User: A cysteine sits on a strand in the binding site of this target, a DUF7716 domain-containing protein from Clostridia. The binder is a nanobody, numbered sequentially along its chain.

Target: MIKDKSCLFKDIIEDMKNIYLEFGDEKLIEDDDWCIYTVEEKLEPDTECYVFDYPDYDDETGEEILPEYAVKHQMKCVTTCEALQDVIANSLSQRSDLTVEQLIDAVNYYFDKIAFMEF

Starting nanobody: QVQLVESGGGLVQAGGTLKLSCAASGSISLYLAFAWYRQAPGKQRELVASITLMGRTKYADSVKGRFTISKDNAENTLYLRMNSLKPEDTAVYYCKATMLRRRRVKFYWGQGTQVTVSS

Predicted structure:
């Protein structure tokens, strides 16, 4: 995943879908150590997202330290790479012909139900 | 408020085994993932192992094949079994929980437990 760049959520999901379908799960999970940050509560296809590292941790206070750009623009961490990788791999293992919109539905289902959507 | 309490650390000889536990408390309804991190003196805190809601695991290369992460979902307890311990495994080990709250990811950390591996 390209860090420090604005992108649409659908483009992130499409990239992950293509990696999984062409190269499989092992290749999908190699691209790790990133989170999605946004100002919006819900992830929809056209949601503007930023990809940064995980929040840092202050040893003295125990508080999370968000990436500087996320703090400046009041963004929140809305998902981790592992959560997305799980949903993508689970969904496409059920049906390889799912659309990006269906995968986004599965991501939102996962966050709402803490479960994988069945296809 | 989430609280995470680690236990099971201590002093062990090289080649030995330890099992760490992390008990979660508070009003917890949603866990996306758990992880163990460690921090040796003068070093950055590093991922040791993680486990997602549906059981997908990841391990740092330095511990792969020696350490096993597991969880008991009913008890909200995370475990790390550490076999074939080496002096370089000496560190404070931290439990991390990844939770979803109001469509935002929050990370919670325990206070840490010391593991010391003597030669």

How do they meet?

Model: The structures and binding outcomes here are all computed, with nothing measured. That cysteine, C77, forms a backbone hydrogen bond with V105 in the nanobody's CDR3. CDR1 lies against the target's Y110 and I114, while CDR2 reaches its acidic D25, D32, E82 and D86.

User: What does L53F+R56K+V105L do to the nanobody?

Model: It comes out far behind the start in the prediction. Originally, L53 touches target Y110, R56 forms salt bridges with target D25 and D86, and V105 lies along the C77 strand. The mutant cannot be placed reliably, so the cause is unclear.

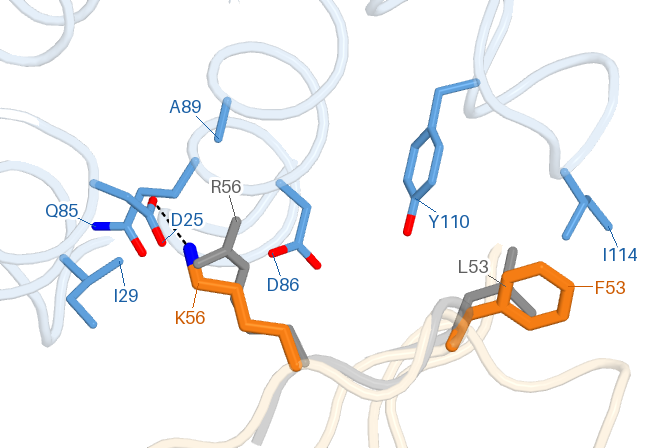
R56K and L53F near target D25, D86 and Y110, with old side chains gray, new ones orange and target residues blue. Only one of the repeated predictions is pictured each time, with dashes for its possible hydrogen bonds; the description keeps to bonds found in a majority of the models.

User: And M54V+R103Q+K106Y?

Model: This is expected to reduce affinity. In CDR3, neutral Q103 gives up arginine's salt bridge to target D112 and its contacts with N108 and F111, a possible cause. V54 keeps target F116 and adds D86, while position 106 still only grazes target E64.

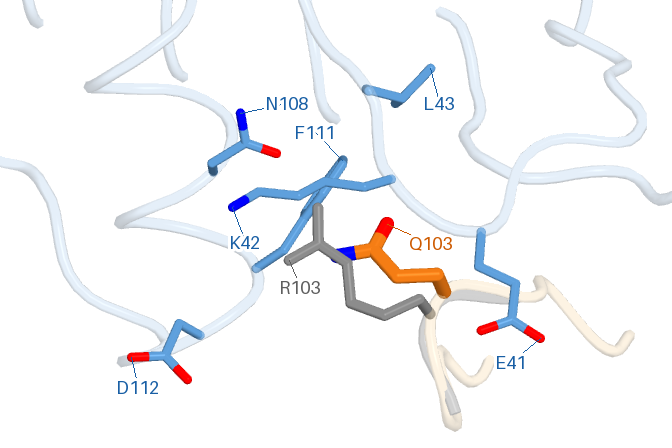
R103Q with target N108, F111 and D112.

User: How about Y31N+L53I+F107L?

Model: The mutant is predicted to destabilize the complex. In CDR3, F107 rests against target Y54, P55, E64 and T80, but leucine retains only P55, perhaps lacking the ring's breadth. I53 also loosens from target Y110, although N31 gains I114.

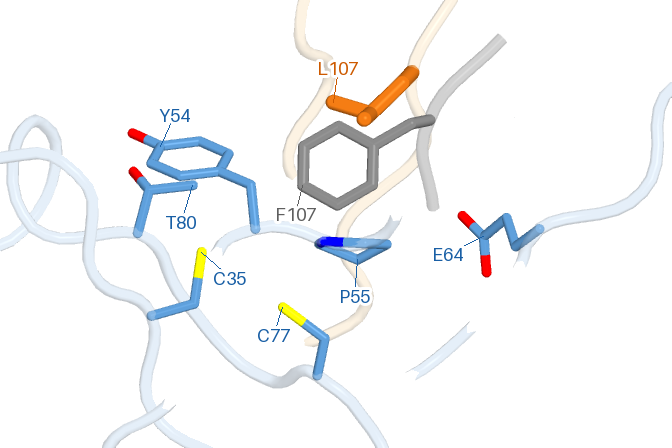
F107L with target Y54, P55, E64 and T80.

User: What about L30R+L32V+M54A?

Model: These replacements are expected to enhance affinity and are carried forward. In CDR1, R30 keeps target I114 and adds hydrogen bonds to the backbone of F111 and D112, which leucine's side chain cannot make. V32 retains target Y110, and A54 keeps F116 while its backbone bonds to D86. Smaller side chains may allow a closer fit.

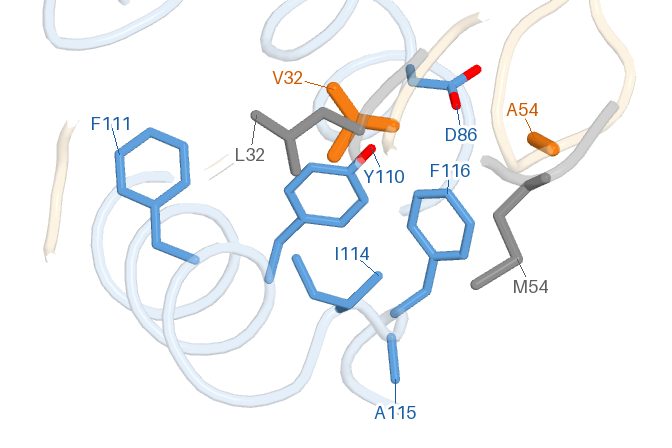
M54A and L32V with target D86, Y110 and F116.

User: What happens with L53F+R101L?

Model: It comes out ahead in the prediction and becomes the best design so far. In CDR2, F53 extends leucine's contacts with target Y110 and I114 to F116, plausibly suiting that aromatic patch. Position 101 has no lasting contact either way, but its share cannot be separated. L53F alone seems unlikely to explain the first mutant's setback.

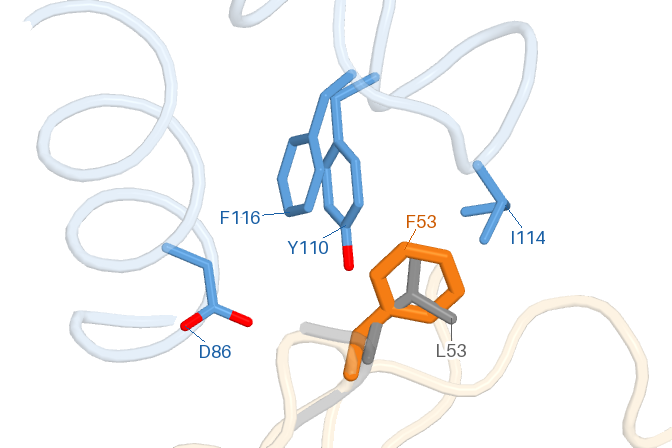
L53F with target Y110, I114 and F116.

User: And Y31I+V32H+F53Y?

Model: Predicted affinity is reduced relative to the best design so far. H32 adds a hydrogen bond to target T80, Y53 adds one to the I114 backbone, and position 31 stays peripheral. However, the binder's A54 loses target D86, so the bulkier residues may displace CDR2.

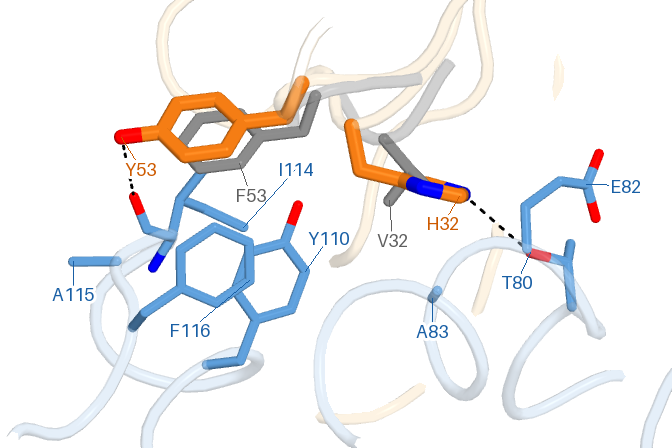
F53Y and V32H with target T80, Y110 and I114.

User: How does R30I+F53S+K106R fare?

Model: It is predicted to destabilize the complex greatly. I30 loses the hydrogen bonds to the target's backbone, and S53 trades broad nonpolar contact for a hydrogen bond to target Y110. Both losses probably matter, whereas position 106 remains marginal.

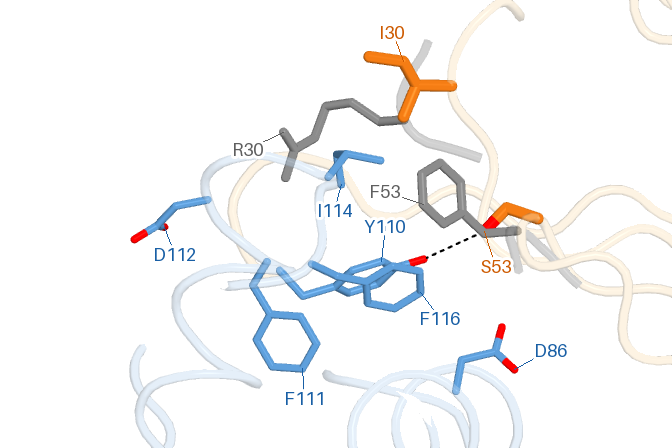
F53S and R30I with target Y110, F111, D112 and F116.

User: What about T98K+R103H+F107N?

Model: The prediction puts it far behind. K98 gains a salt bridge to target E82, and H103 swaps one with target E41 for a hydrogen bond to its backbone. Small, polar N107 loses all the ring's contacts, probably the main cost.

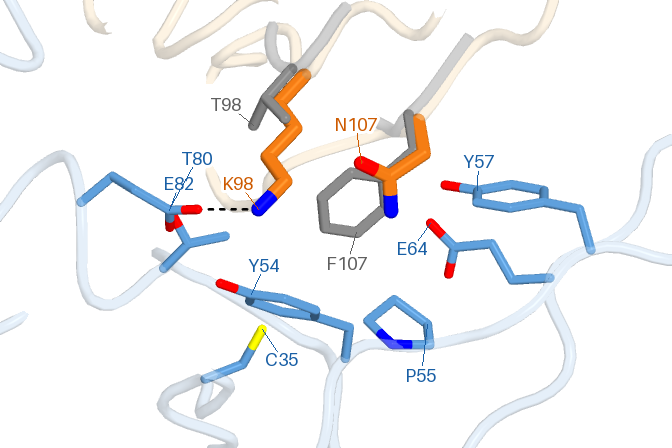
F107N and T98K with target Y54, P55 and E82.

User: And Y31I+R102D+R103G?

Model: This mutant comes out ahead in the prediction and is now the best design so far. G103 surrenders the salt bridge to target E41, I31 only brushes target I114, and position 102 stays free, so their contacts don't explain the gain. CDR3 may benefit from more flexibility or less crowded positive charge.

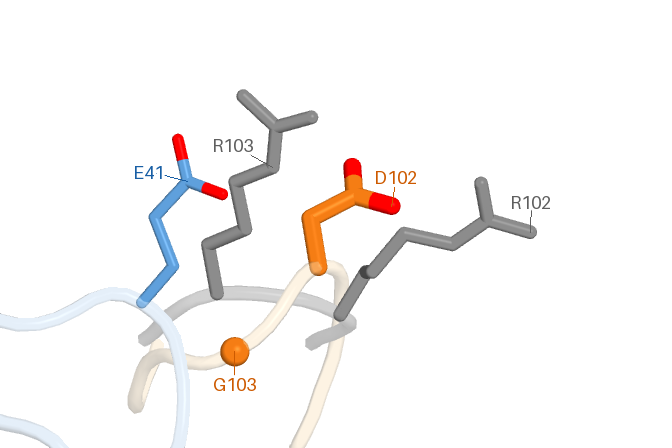
R103G and R102D near target E41.

User: What does R104E+V105N do?

Model: It is expected to reduce affinity, even though E104 removes a like-charge pairing with target K76. N105 keeps the backbone bond to C77 but loses target T80. That strand may prefer valine's compact, nonpolar shape.

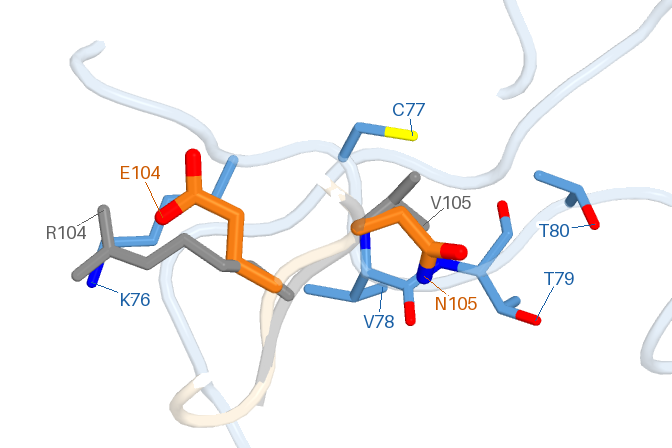
V105N and R104E along the target strand from K76 to T80.

User: How about S50D+R56K+L100I?

Model: The prediction is essentially level, so the best design so far stands. D50 brings negative charge near target E82, K56 keeps target D25 but loses Q85 and D86, and I100 keeps target F111 but loses Y110. These changes seem tolerable together.

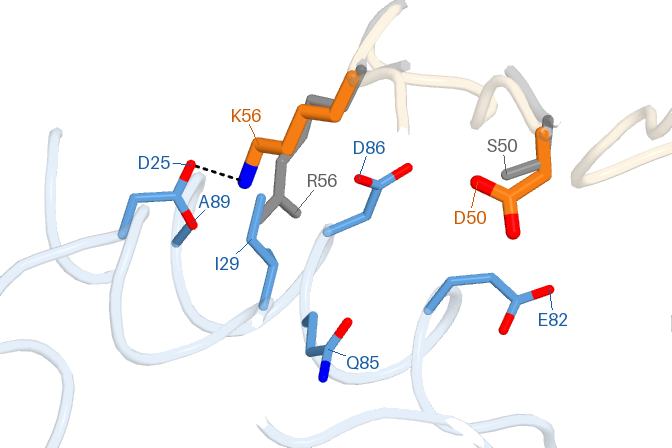
R56K and S50D with target D25, E82 and D86.

User: And K96F+R104K+F107R?

Model: A large reduction in affinity is expected. R107 forms a salt bridge with target E64 but loses Y54 and T80, suggesting that charge cannot substitute for the ring. K104 loosens from target K76, and F96 loses lysine's faint contact with target Y54.

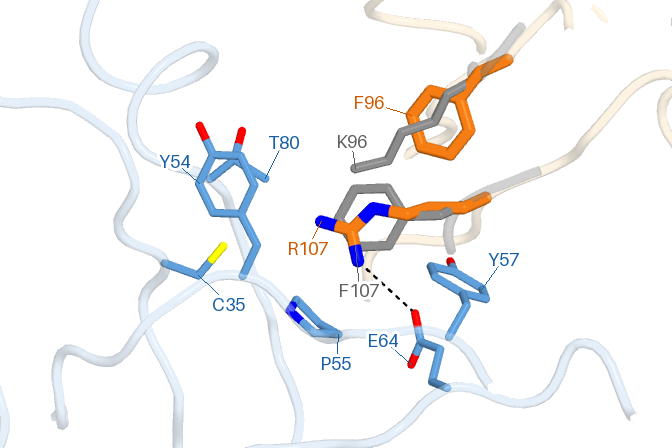
F107R and K96F with target Y54, P55 and E64.

User: What happens with A33R+R56L+T98D?

Model: It is predicted to stabilize the complex and takes over as the best design so far. In CDR1, R33 forms a salt bridge with target E82, where alanine had no lasting contact. L56 gives up the bridges to target D25 and D86, while the binder's K58 gains target I29 and E82. D98 stays peripheral. Positive charge may be better placed around E82.

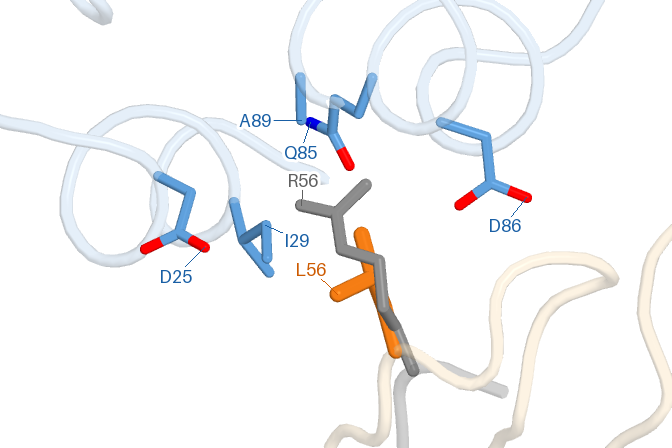
R56L with target D25, I29 and D86.

User: And D98W+R104M+K106R?

Model: This falls far behind in the prediction. Beforehand, R104 lies against target K76, while D98 and K106 only skim the surface. No dependable arrangement emerges for the mutant, so crowding by tryptophan is just a guess.

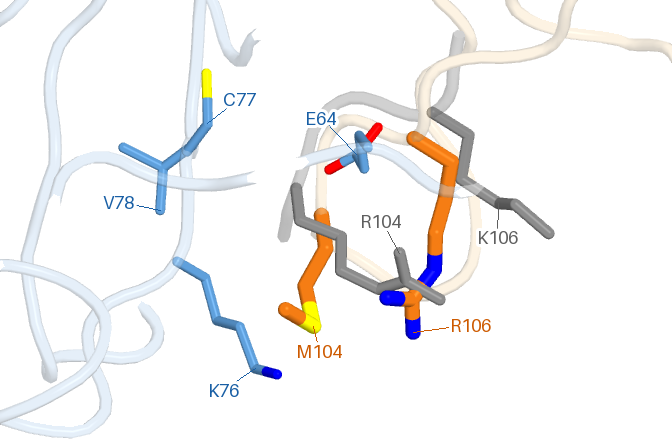
R104M and K106R near target E64 and K76.

User: What about T52N+R104K+V105Y?

Model: Expected affinity is sharply reduced. K104 keeps target K76, and Y105 keeps the strand while reaching target Y110. N52 still bonds to target D86 but loses threonine's close fit against it and E82. The backbones of binder F53 and A54 also release D86, suggesting that CDR2 is dislodged.

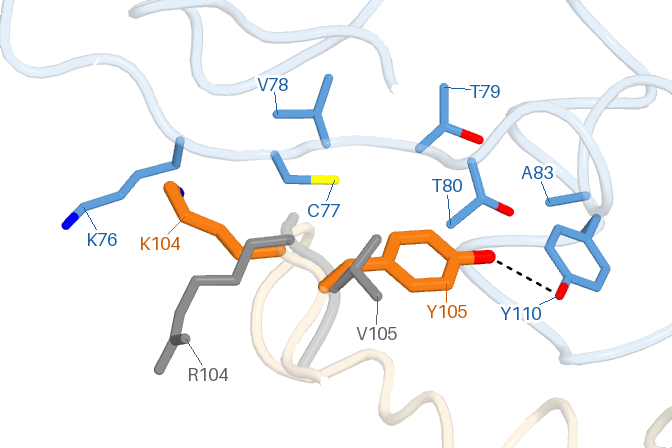
V105Y and R104K with target K76, C77 and Y110.

User: How does S29K+D98F+V105Y fare?

Model: It is predicted to destabilize the complex severely, with no trustworthy placement. The binder's S29 and D98 had only glancing contacts, while V105 fitted against target C77, T79 and T80. Added bulk may be responsible, though new contacts cannot be read.

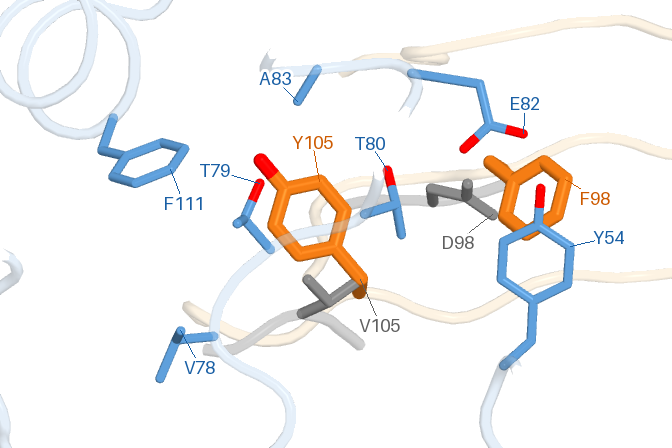
V105Y and D98F near target T79, T80 and E82.

User: And R33K+G103W+F107S?

Model: It comes out far behind in the prediction. K33 preserves the salt bridge to target E82, and W103 gains target E41 and K42. S107 merely brushes target E64, again pointing to the missing ring.

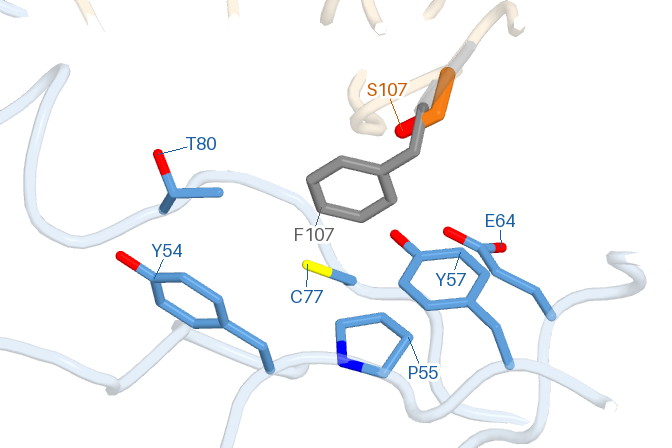
F107S with target Y54, P55, E64 and T80.

User: What does R30E+L56P+K58Y do?

Model: The complex is predicted to be much less stable. E30 loses the hydrogen bonds to the backbone of target F111 and D112, and Y58 loses lysine's salt bridges to target D32 and E82. Removing positive charge probably suits this acidic surface poorly. P56 makes the same faint contacts as leucine.

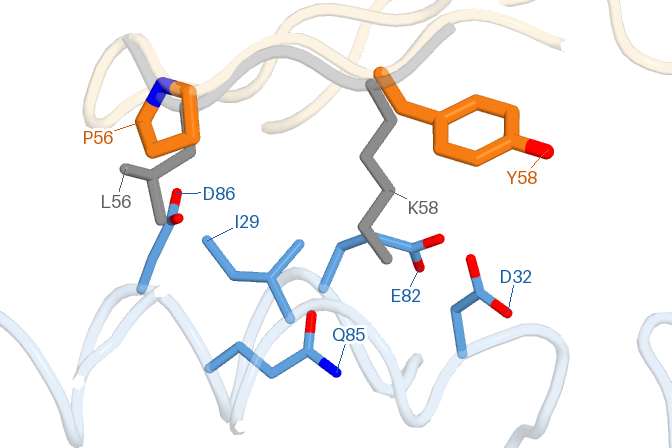
K58Y and L56P with target I29, D32 and E82.

User: And L100D+F107Y?

Model: This is expected to reduce affinity greatly, and the mutant's position is uncertain. L100 nestles against target Y110, F111 and I114, where burying a charge would likely be costly. Y107 adds a hydroxyl to the ring beside target Y54 and P55, but its effect cannot be isolated.

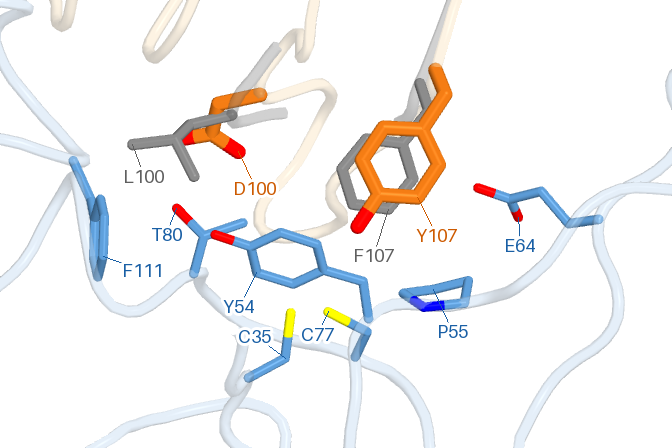
F107Y and L100D with target Y54, P55 and F111.

User: Which design is best overall?

Model: The one carrying L30R+Y31I+L32V+A33R+L53F+M54A+R56L+T98D+R101L+R102D+R103G. It comes out far ahead of the start in the prediction, with a confidently modelled interface.

Its sequence: QVQLVESGGGLVQAGGTLKLSCAASGSISRIVRFAWYRQAPGKQRELVASITFAGLTKYADSVKGRFTISKDNAENTLYLRMNSLKPEDTAVYYCKADMLLDGRVKFYWGQGTQVTVSS

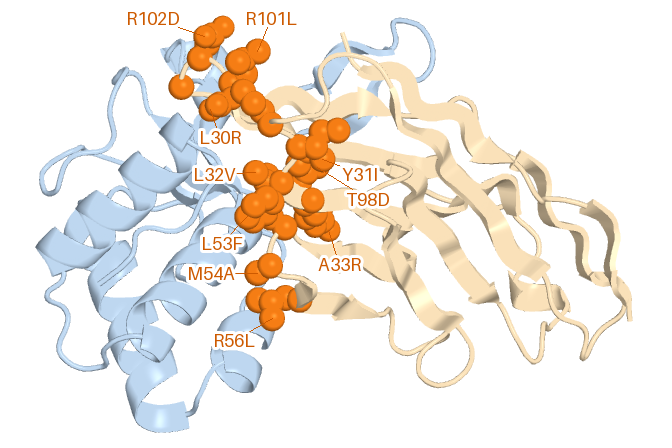
The final complex, with the target pale blue, the binder pale orange and side chains that differ from the start as orange spheres.

User: What does this target want from a binder?

Model: Since the replacements come in groups, individual preferences are inferences. The predictions favor nonpolar cover for the target's Y110, F111, I114 and F116, supplied by the binder's V32, F53, small A54 and L100. They favor phenylalanine at 107 against target Y54 and P55, since every mutant replacing it falls behind, and compact valine at 105 along the C77 strand.

Around these, they favor well-placed polar groups: R30 bonding to the backbone of target F111 and D112, R33 and K58 pairing with target E82, and T52 and the CDR2 backbone bonding to target D86. The framework's R45 and W109 stay against target Y57 in the best design, whereas arginines at binder positions 56 and 101 to 103 appear dispensable.

The predictions argue against large aromatics at binder positions 98 and 105, small polar residues at 53 and 107, acids at 30 and 100, and losing the lysine at 58. A new hydrogen bond or salt bridge does not appear to repay the loss of a snug nonpolar fit.